The target is a nucleotidyltransferase domain-containing protein from Halarsenatibacteraceae.

Target sequence: MDKEKALEVTREYAKIVTKHFSVKEVVLYGSFAEDRAREYSDIDVAVIVDKLERDILDAQTLLFRLRHEVDVRIEPVLLEAGKDKSGFLEEVLKTGIKVYSSEISVE

Starting nanobody, numbered sequentially like the target: QVQLVESGGGLVQPGGSLRLSCVASGFTSSMYTNNWFRQAPGKEREFVAGVLVGSGFTYYADSVKGRFTVSRDDAKNTVYLQMNSLKPEDTGVYYCKRRYLFSSITLWGQGTQVTVSS

Predicted complex (target, then binder):
């Protein structure tokens, strides 16, 4: 699988996830975004919300369940925009490729 | 240093059972995935089974559903793969993969050989 296919898969996943969450951004990150992916690399996807309105474990479980409708190589993680204790969200946004943003639609 | 070590592989006859263990040392967390993969000679690595630790959600490839069971012992930082009704097509090197959520830390074990043969 190449980077263009990984982006296509990520866009499909975003369409499904946005039906279940009030999503701020969806970002492809990791090896595909950084042009170091191999044939069997995971598709790392960050689903970023402004405020999590449900239990974090339930939300993360739902993300894993939803990948089955698209591609099981998707490794999803739920991130809350205002809570970046480890700096992981900052790194994802710095190195990743945004495939969905709710702010593009805001006027 | 964080390490992930598989064990419990071996030679077994068709219809037999094996229990694989995946133990992690070092870094601990309440939320991570632990997936099992396998690779037969000349084939691509394939997903077998996994668990989202924290919620307890388990998931299986169709080829092993009903025969394999994932379980865990959080006190020992260990995840198990119970393999029942083994078939020759289950032969391969079994790998444990662990992904700690919110930190992007991914661990792979070195693998354990499972051979199902008369």
């Amino acid at each position: 699988m190449d980077k263009e296919k990984a982006l296509e898969v990520t866009r499909e996943y975003a369409k499904i996830v946005t039906k279940h969450f009030s999503v701020k951004e969806v970002v492809l990150y990791g090896s595909f975004a950084e042009d170091r992916a191999r044939e069997y690399s995971d598709i790392d996807v960050a689903v970023i919300v402004d405020k999590l309105e449900r239990d974090i474990l339930d939300a993360q479980t739902l993300l894993f369940r939803l990948r089955h409708e698209v591609d099981v190589r998707i490794e999803p993680v739920l991130l809350e925009a205002g809570k970046d204790k480890s700096g992981f969200l900052e790194e994802v946004l710095k190195t990743g490729i945004k495939v969905y943003s709710s702010e593009i639609s805001v006027e | 240093q964080v390490q992930l070590v598989e064990s419990g592989g071996g030679l077994v006859q068709p219809g037999g059972s094996l229990r694989l263990s995946c133990v992690a040392s070092g870094f601990t967390s309440s939320m991570y995935t632990n997936n099992w993969f396998r690779q037969a000679p000349g084939k691509e690595r394939e997903f077998v089974a996994g668990v989202l630790v924290g919620s307890g959600f388990t998931y299986y490839a169709d080829s092993v559903k009903g025969r394999f069971t994932v379980s865990r012992d959080d006190a020992k930082n260990t995840v198990y793969l119970q393999m029942n009704s083994l078939k020759p097509e289950d032969t391969g090197v079994y790998y444990c993969k662990r992904r700690y959520l919110f930190s992007s830390i991914t661990l792979w074990g070195q693998g354990t050989q499972v051979t199902v043969s008369s």

All structures and outcomes described here are computed, and none has been measured in an experiment.

What does L52R/G54S do in the binder's CDR2? The modelled interface deteriorates sharply. L52 rests on the target's helical Q60, T61 and F64, while G54 only grazes target L57. The variant has no reliable pose, but a charged arginine plausibly suits that largely nonpolar surface poorly. The starting design remains the incumbent, the best so far, on which each step builds.

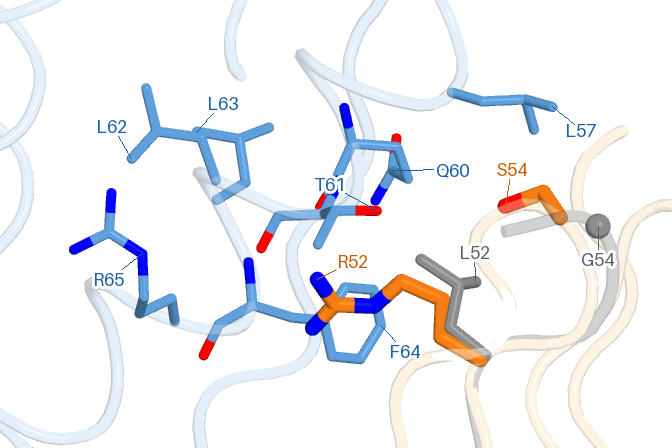
L52R/G54S overlaid on the earlier pose near target L57, Q60, T61 and F64, with old side chains gray, new ones orange and target residues blue. Here and below, any dashes link polar atoms that lie close in one sampled model; some don't hold up in repeat predictions, and the text doesn't count them.

How does Y59R/F102W fare? It is predicted to be very harmful and is dropped. Y59 in CDR2 brushes target F64 and R67, and F102 in CDR3 lies against target I56, V77 and L79. An arginine might repel R67, but without a credible pose neither mutation can be singled out.

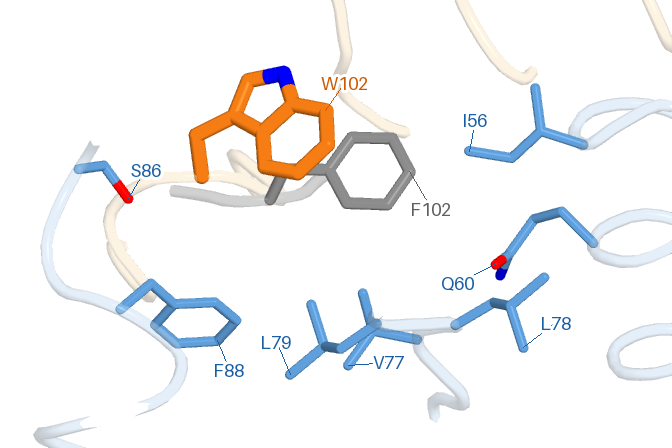
F102W near target I56, V77 and L79.

What follows from R99W/S104L in CDR3? The modelled interface deteriorates badly, so the incumbent stays. R99 makes a salt bridge with target D44 and a hydrogen bond to Y29, whereas S104 hardly reaches target F88. No dependable pose emerges, and removing a positive charge beside an aspartate is a likely cause.

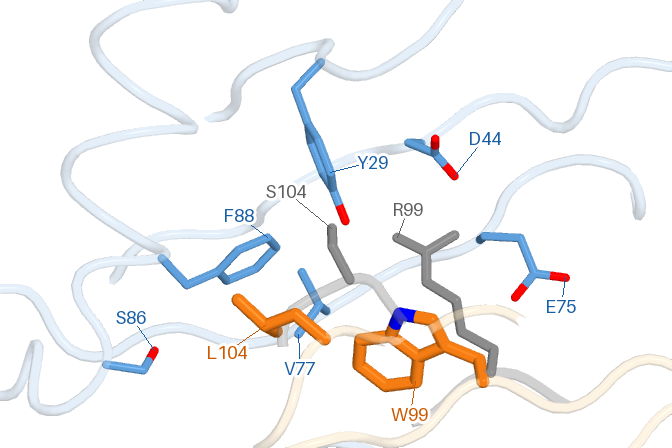
R99W/S104L overlaid on the earlier pose near target Y29, D44 and F88.

Does CDR2 accept S55Q/Y59P? The pair is predicted to be very harmful and is discarded. The small S55 sits against target L57 and hydrogen-bonds to T61. Glutamine may crowd that spot, and proline may distort the backbone where Y59 skims target F64 and R67, though the variant cannot be placed with confidence.

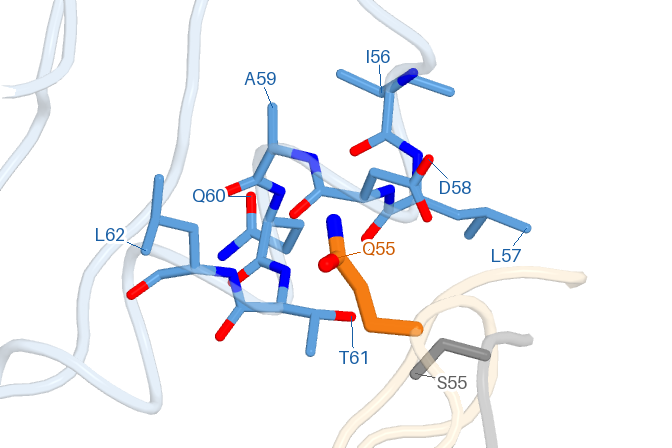
S55Q overlaid on the earlier pose near target L57 and T61.

What about Y59W/L101I, in CDR2 and CDR3? The modelled interface improves, giving a new incumbent. Where tyrosine only brushes the target helix, W59 lies against F64, R67 and H68. I101 keeps leucine's contact with target Q60 and adds F64 and V77, although binder F102 loses target L79. Both new side chains probably cover the surface around F64 more fully, and their shares cannot be separated.

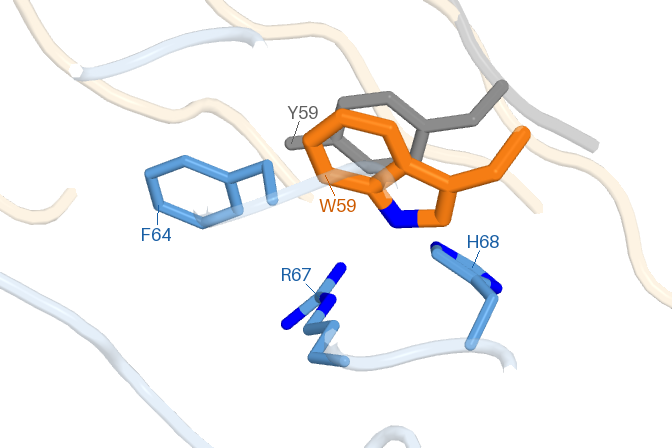
Y59W beside target F64, R67 and H68.

What happens with F57L/F102W? It is predicted to be helpful, and both mutations are carried forward. In CDR2, the binder's new L57 retains target T61, F64 and R65 but gives up H68. W102 keeps target I56 and V77, adds L57 and Q60, and hydrogen-bonds to the backbone of L78, which phenylalanine's ring cannot do. These gains seem to outweigh the losses, including binder S55's hydrogen bond to T61. The earlier setback with F102W may therefore reflect Y59R or the different background.

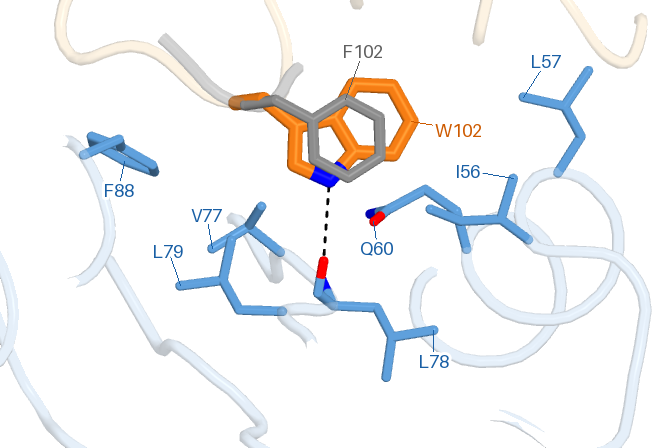
F102W among target I56, L57, Q60, V77 and L78.

Where does S103D/S104A in CDR3 lead? The modelled interface deteriorates, and the pair is set aside. Both serines barely reach target F88. A104 now rests on that ring, but D103 finds no stable partner, and binder I101 takes over the contact with target V77 from W102. These small shifts do not clearly explain the decline.

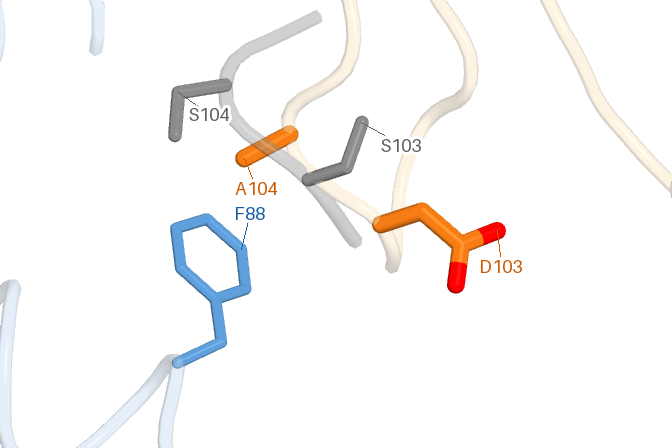
S103D/S104A near target F88.

How does the binder take T33Q/W102K/S103D? The prediction is that it is very harmful, leaving the incumbent in place. T33 in CDR1 touches target F64, S103 is marginal, and W102 fills the patch around target I56 and V77. No trustworthy pose remains. Trading a broad ring for a charged lysine on nonpolar surface is a reasonable suspect.

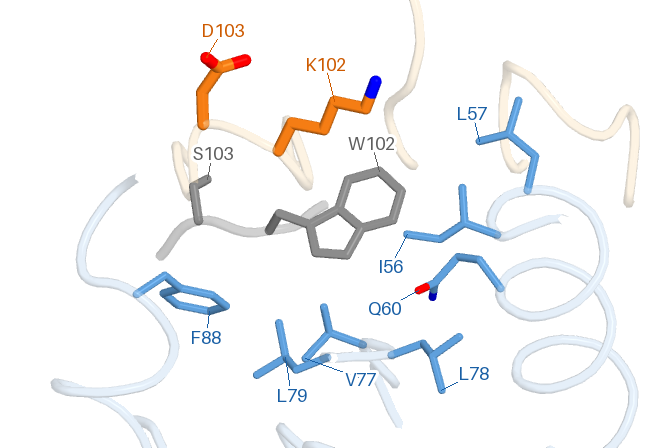
W102K/S103D overlaid on the earlier pose near target I56, V77, L78 and F88.

What comes of I101G/W102F/S103G in CDR3? The modelled interface deteriorates greatly, and none is kept. G101 loses isoleucine's hold on target Q60 and F64, and G103 has no lasting contact. F102 retains only I56 and cannot make the hydrogen bond to L78. The loop probably gives up buried surface while becoming more flexible.

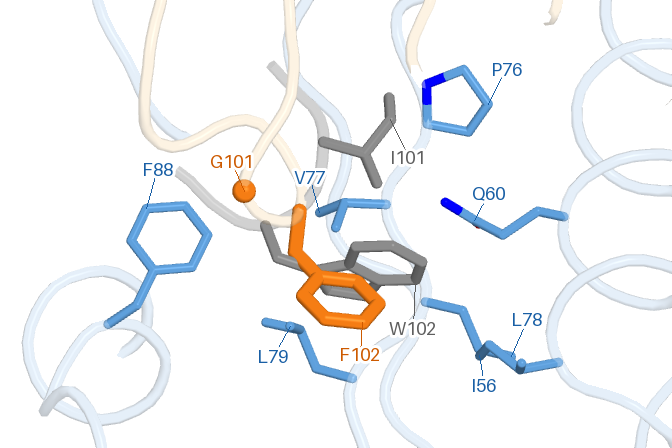
I101G/W102F near target I56, Q60, V77 and L78.

How does L57Y/S103R compare? It is predicted to be harmful and is not adopted. The binder's Y57 stays on target F64 and R65 and gains a hydrogen bond to H68, but leaves T61. R103 engages nothing steadily, where serine grazed target F88. The new bond apparently fails to repay the lost packing or the cost of an unpartnered charge.

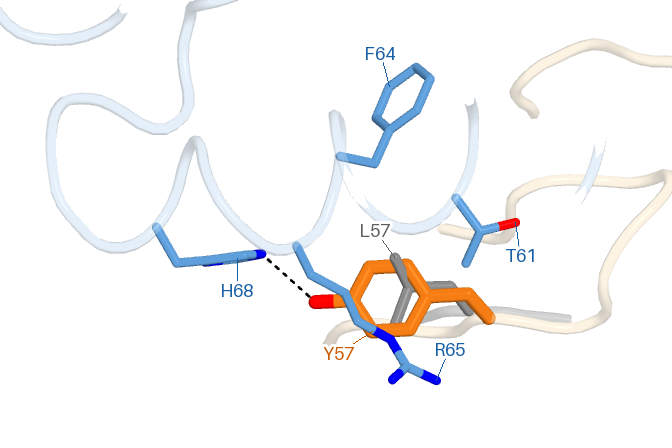
L57Y beside target T61, F64, R65 and H68.

What is the effect of S55G/L57T in CDR2? The modelled interface deteriorates severely, so the incumbent stands. Binder S55 touches target T61, and binder L57 spans T61, F64 and R65. The variant has no convincing pose, perhaps because the shorter residues leave that helix poorly covered.

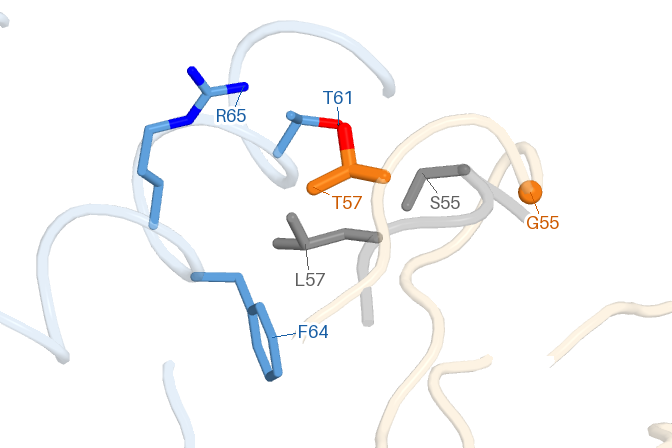
S55G/L57T near target T61, F64 and R65.

What does T58N/R99K/S104K bring? The modelled interface improves, and this variant becomes the incumbent. Position 58 in CDR2 has no steady target contact before or after. K99 preserves the salt bridges that R99 makes in the preceding design with target D42 and D44. K104 goes beyond serine's faint touch to lie along target F88 and form a salt bridge with E91. Lysine's hydrocarbon stem and charged tip suit that pairing, making it the likeliest contributor, though it is not tested alone.

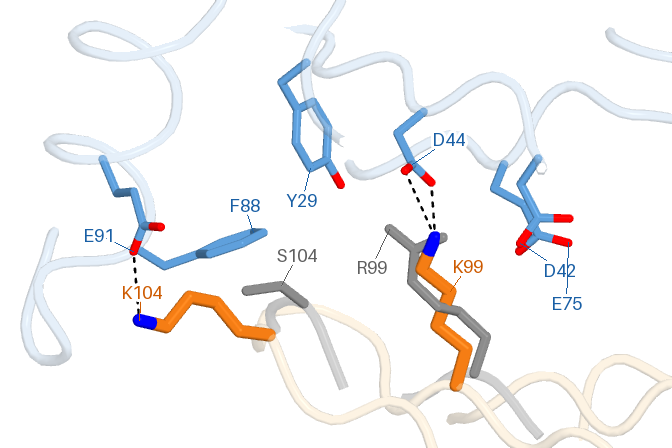
R99K/S104K with target D42, D44, F88 and E91.

Is there room for S30P/N35F/S55L? The combination is predicted to be very harmful and is rejected. In CDR1, S30 and N35 lightly touch target L57 and E75 respectively, while S55 in CDR2 meets T61. With no reliable pose, crowding by the larger side chains or strain from proline is only a guess.

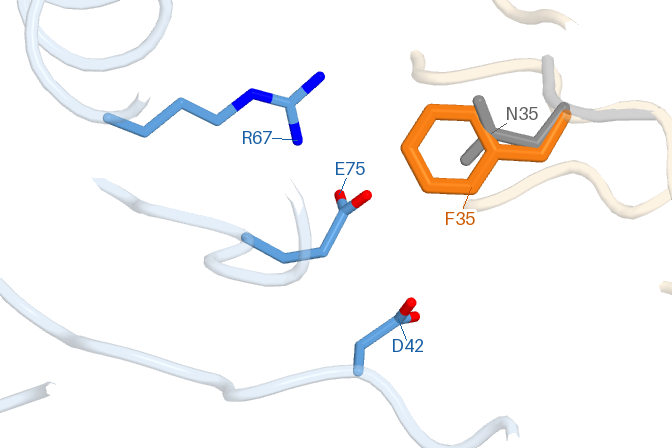
N35F overlaid on the earlier pose near target D42, R67 and E75.

What results from L57E/W59L in CDR2? The modelled interface deteriorates heavily, and the incumbent is retained. Both original residues cover target F64, with binder L57 also reaching T61 and R65, and W59 reaching R67. The variant cannot be docked confidently. Despite the nearby arginines, glutamate and a smaller leucine seem poor substitutes for that packing.

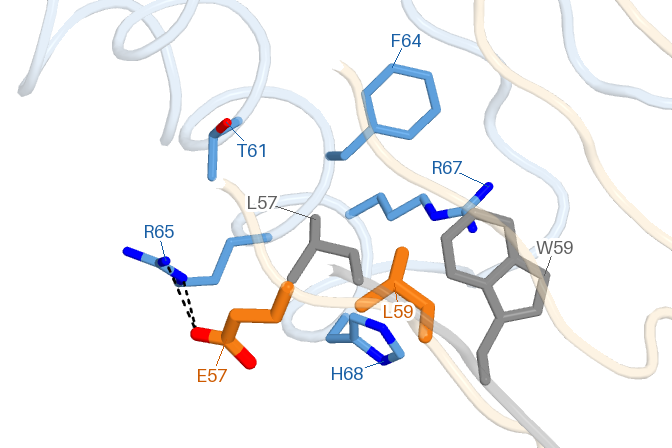
L57E/W59L near target T61, F64, R65 and R67.

And L57I/I101F? This step is predicted to be very harmful and goes no further. The binder's I57 holds target T61 and R65 but loses F64. F101 keeps Q60 and F64 and adds V77. Elsewhere, binder W102 gains a backbone hydrogen bond to S86, and K104 slips off F88. Side-chain shape may matter here, but the contacts do not account for so large a decline.

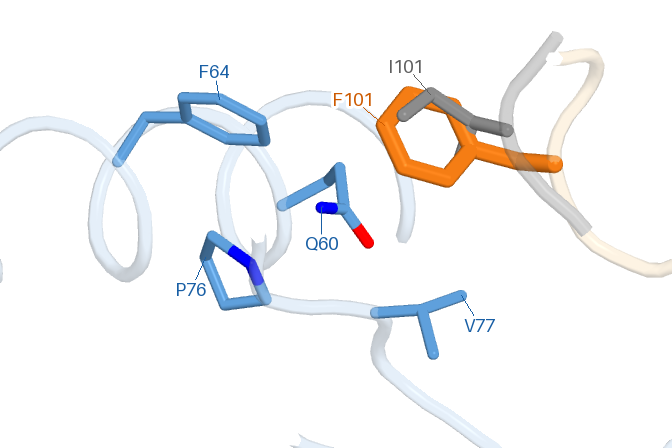
I101F beside target Q60, F64 and V77.

How does the complex respond to L52M/K99Y? The modelled interface deteriorates markedly, and neither mutation is kept. M52 adds target T61 to leucine's contact with F64. Y99 abandons the salt bridges with D42 and D44 to lie on F64 and E75. The pose shifts, with binder L57 leaving T61 and F64, and W102 leaving V77. Although binder K97 gains a salt bridge with E75, the charge at 99 appears to help position the nanobody.

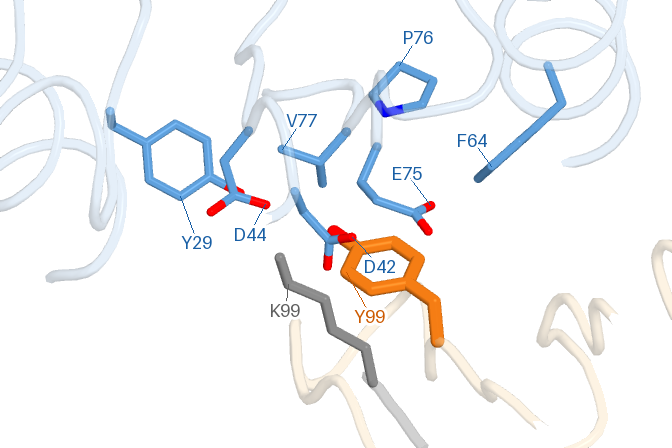
K99Y near target D42, D44, F64 and E75.

What does M31I/L52W change? It is predicted to be harmful, so the incumbent holds. W52 extends from target F64 to L57, Q60 and T61, with a hydrogen bond to T61. In CDR1, however, I31 barely meets target L57, whereas methionine rests on both it and Q60. Binder L57 also loses T61. The larger ring may be gaining contacts at its neighbours' expense.

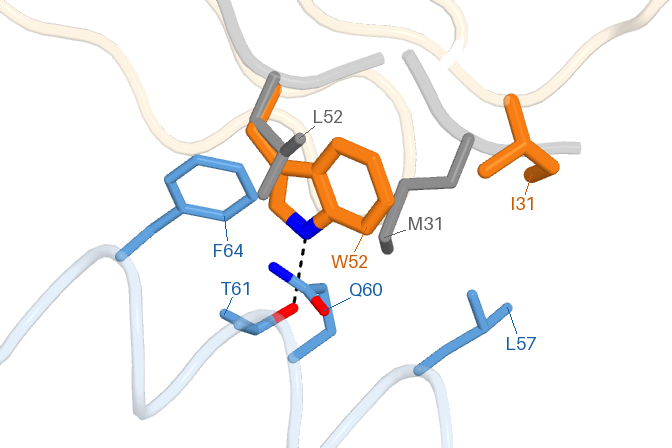
M31I/L52W beside target L57, Q60, T61 and F64.

The best design overall carries F57L/T58N/Y59W/R99K/L101I/F102W/S104K. Its modelled interface improves greatly on the start and is predicted with moderate confidence.

Final sequence: QVQLVESGGGLVQPGGSLRLSCVASGFTSSMYTNNWFRQAPGKEREFVAGVLVGSGLNWYADSVKGRFTVSRDDAKNTVYLQMNSLKPEDTGVYYCKRKYIWSKITLWGQGTQVTVSS

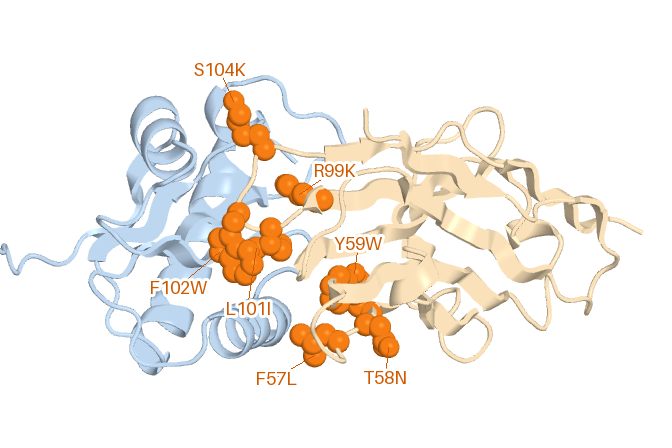
The final complex, with the target pale blue, the binder pale orange and side chains that differ from the start as orange spheres.

The predictions favor close, mostly nonpolar coverage of the target helix from L57 to R67, especially F64. The binder supplies this with M31, T33, L52, a small S55, L57, a broad W59 and I101. They also favor tryptophan at binder 102, covering target I56 and V77 while hydrogen-bonding to the L78 backbone. Positive side chains belong where acidic partners await: binder K97 and K99 at target D42 and D44, and K104 at E91 beside F88. Framework F37, R45 and W108 complete the interface on target Y40.

Since mutations come in groups, the cautions are inferences. The predictions disfavor aromatics in place of the charge at binder 99, charges at 52, 57, 102 or 103, and shrinking 59, 101 or 102. Extra bulk or a new hydrogen bond is not enough when the surrounding packing is lost.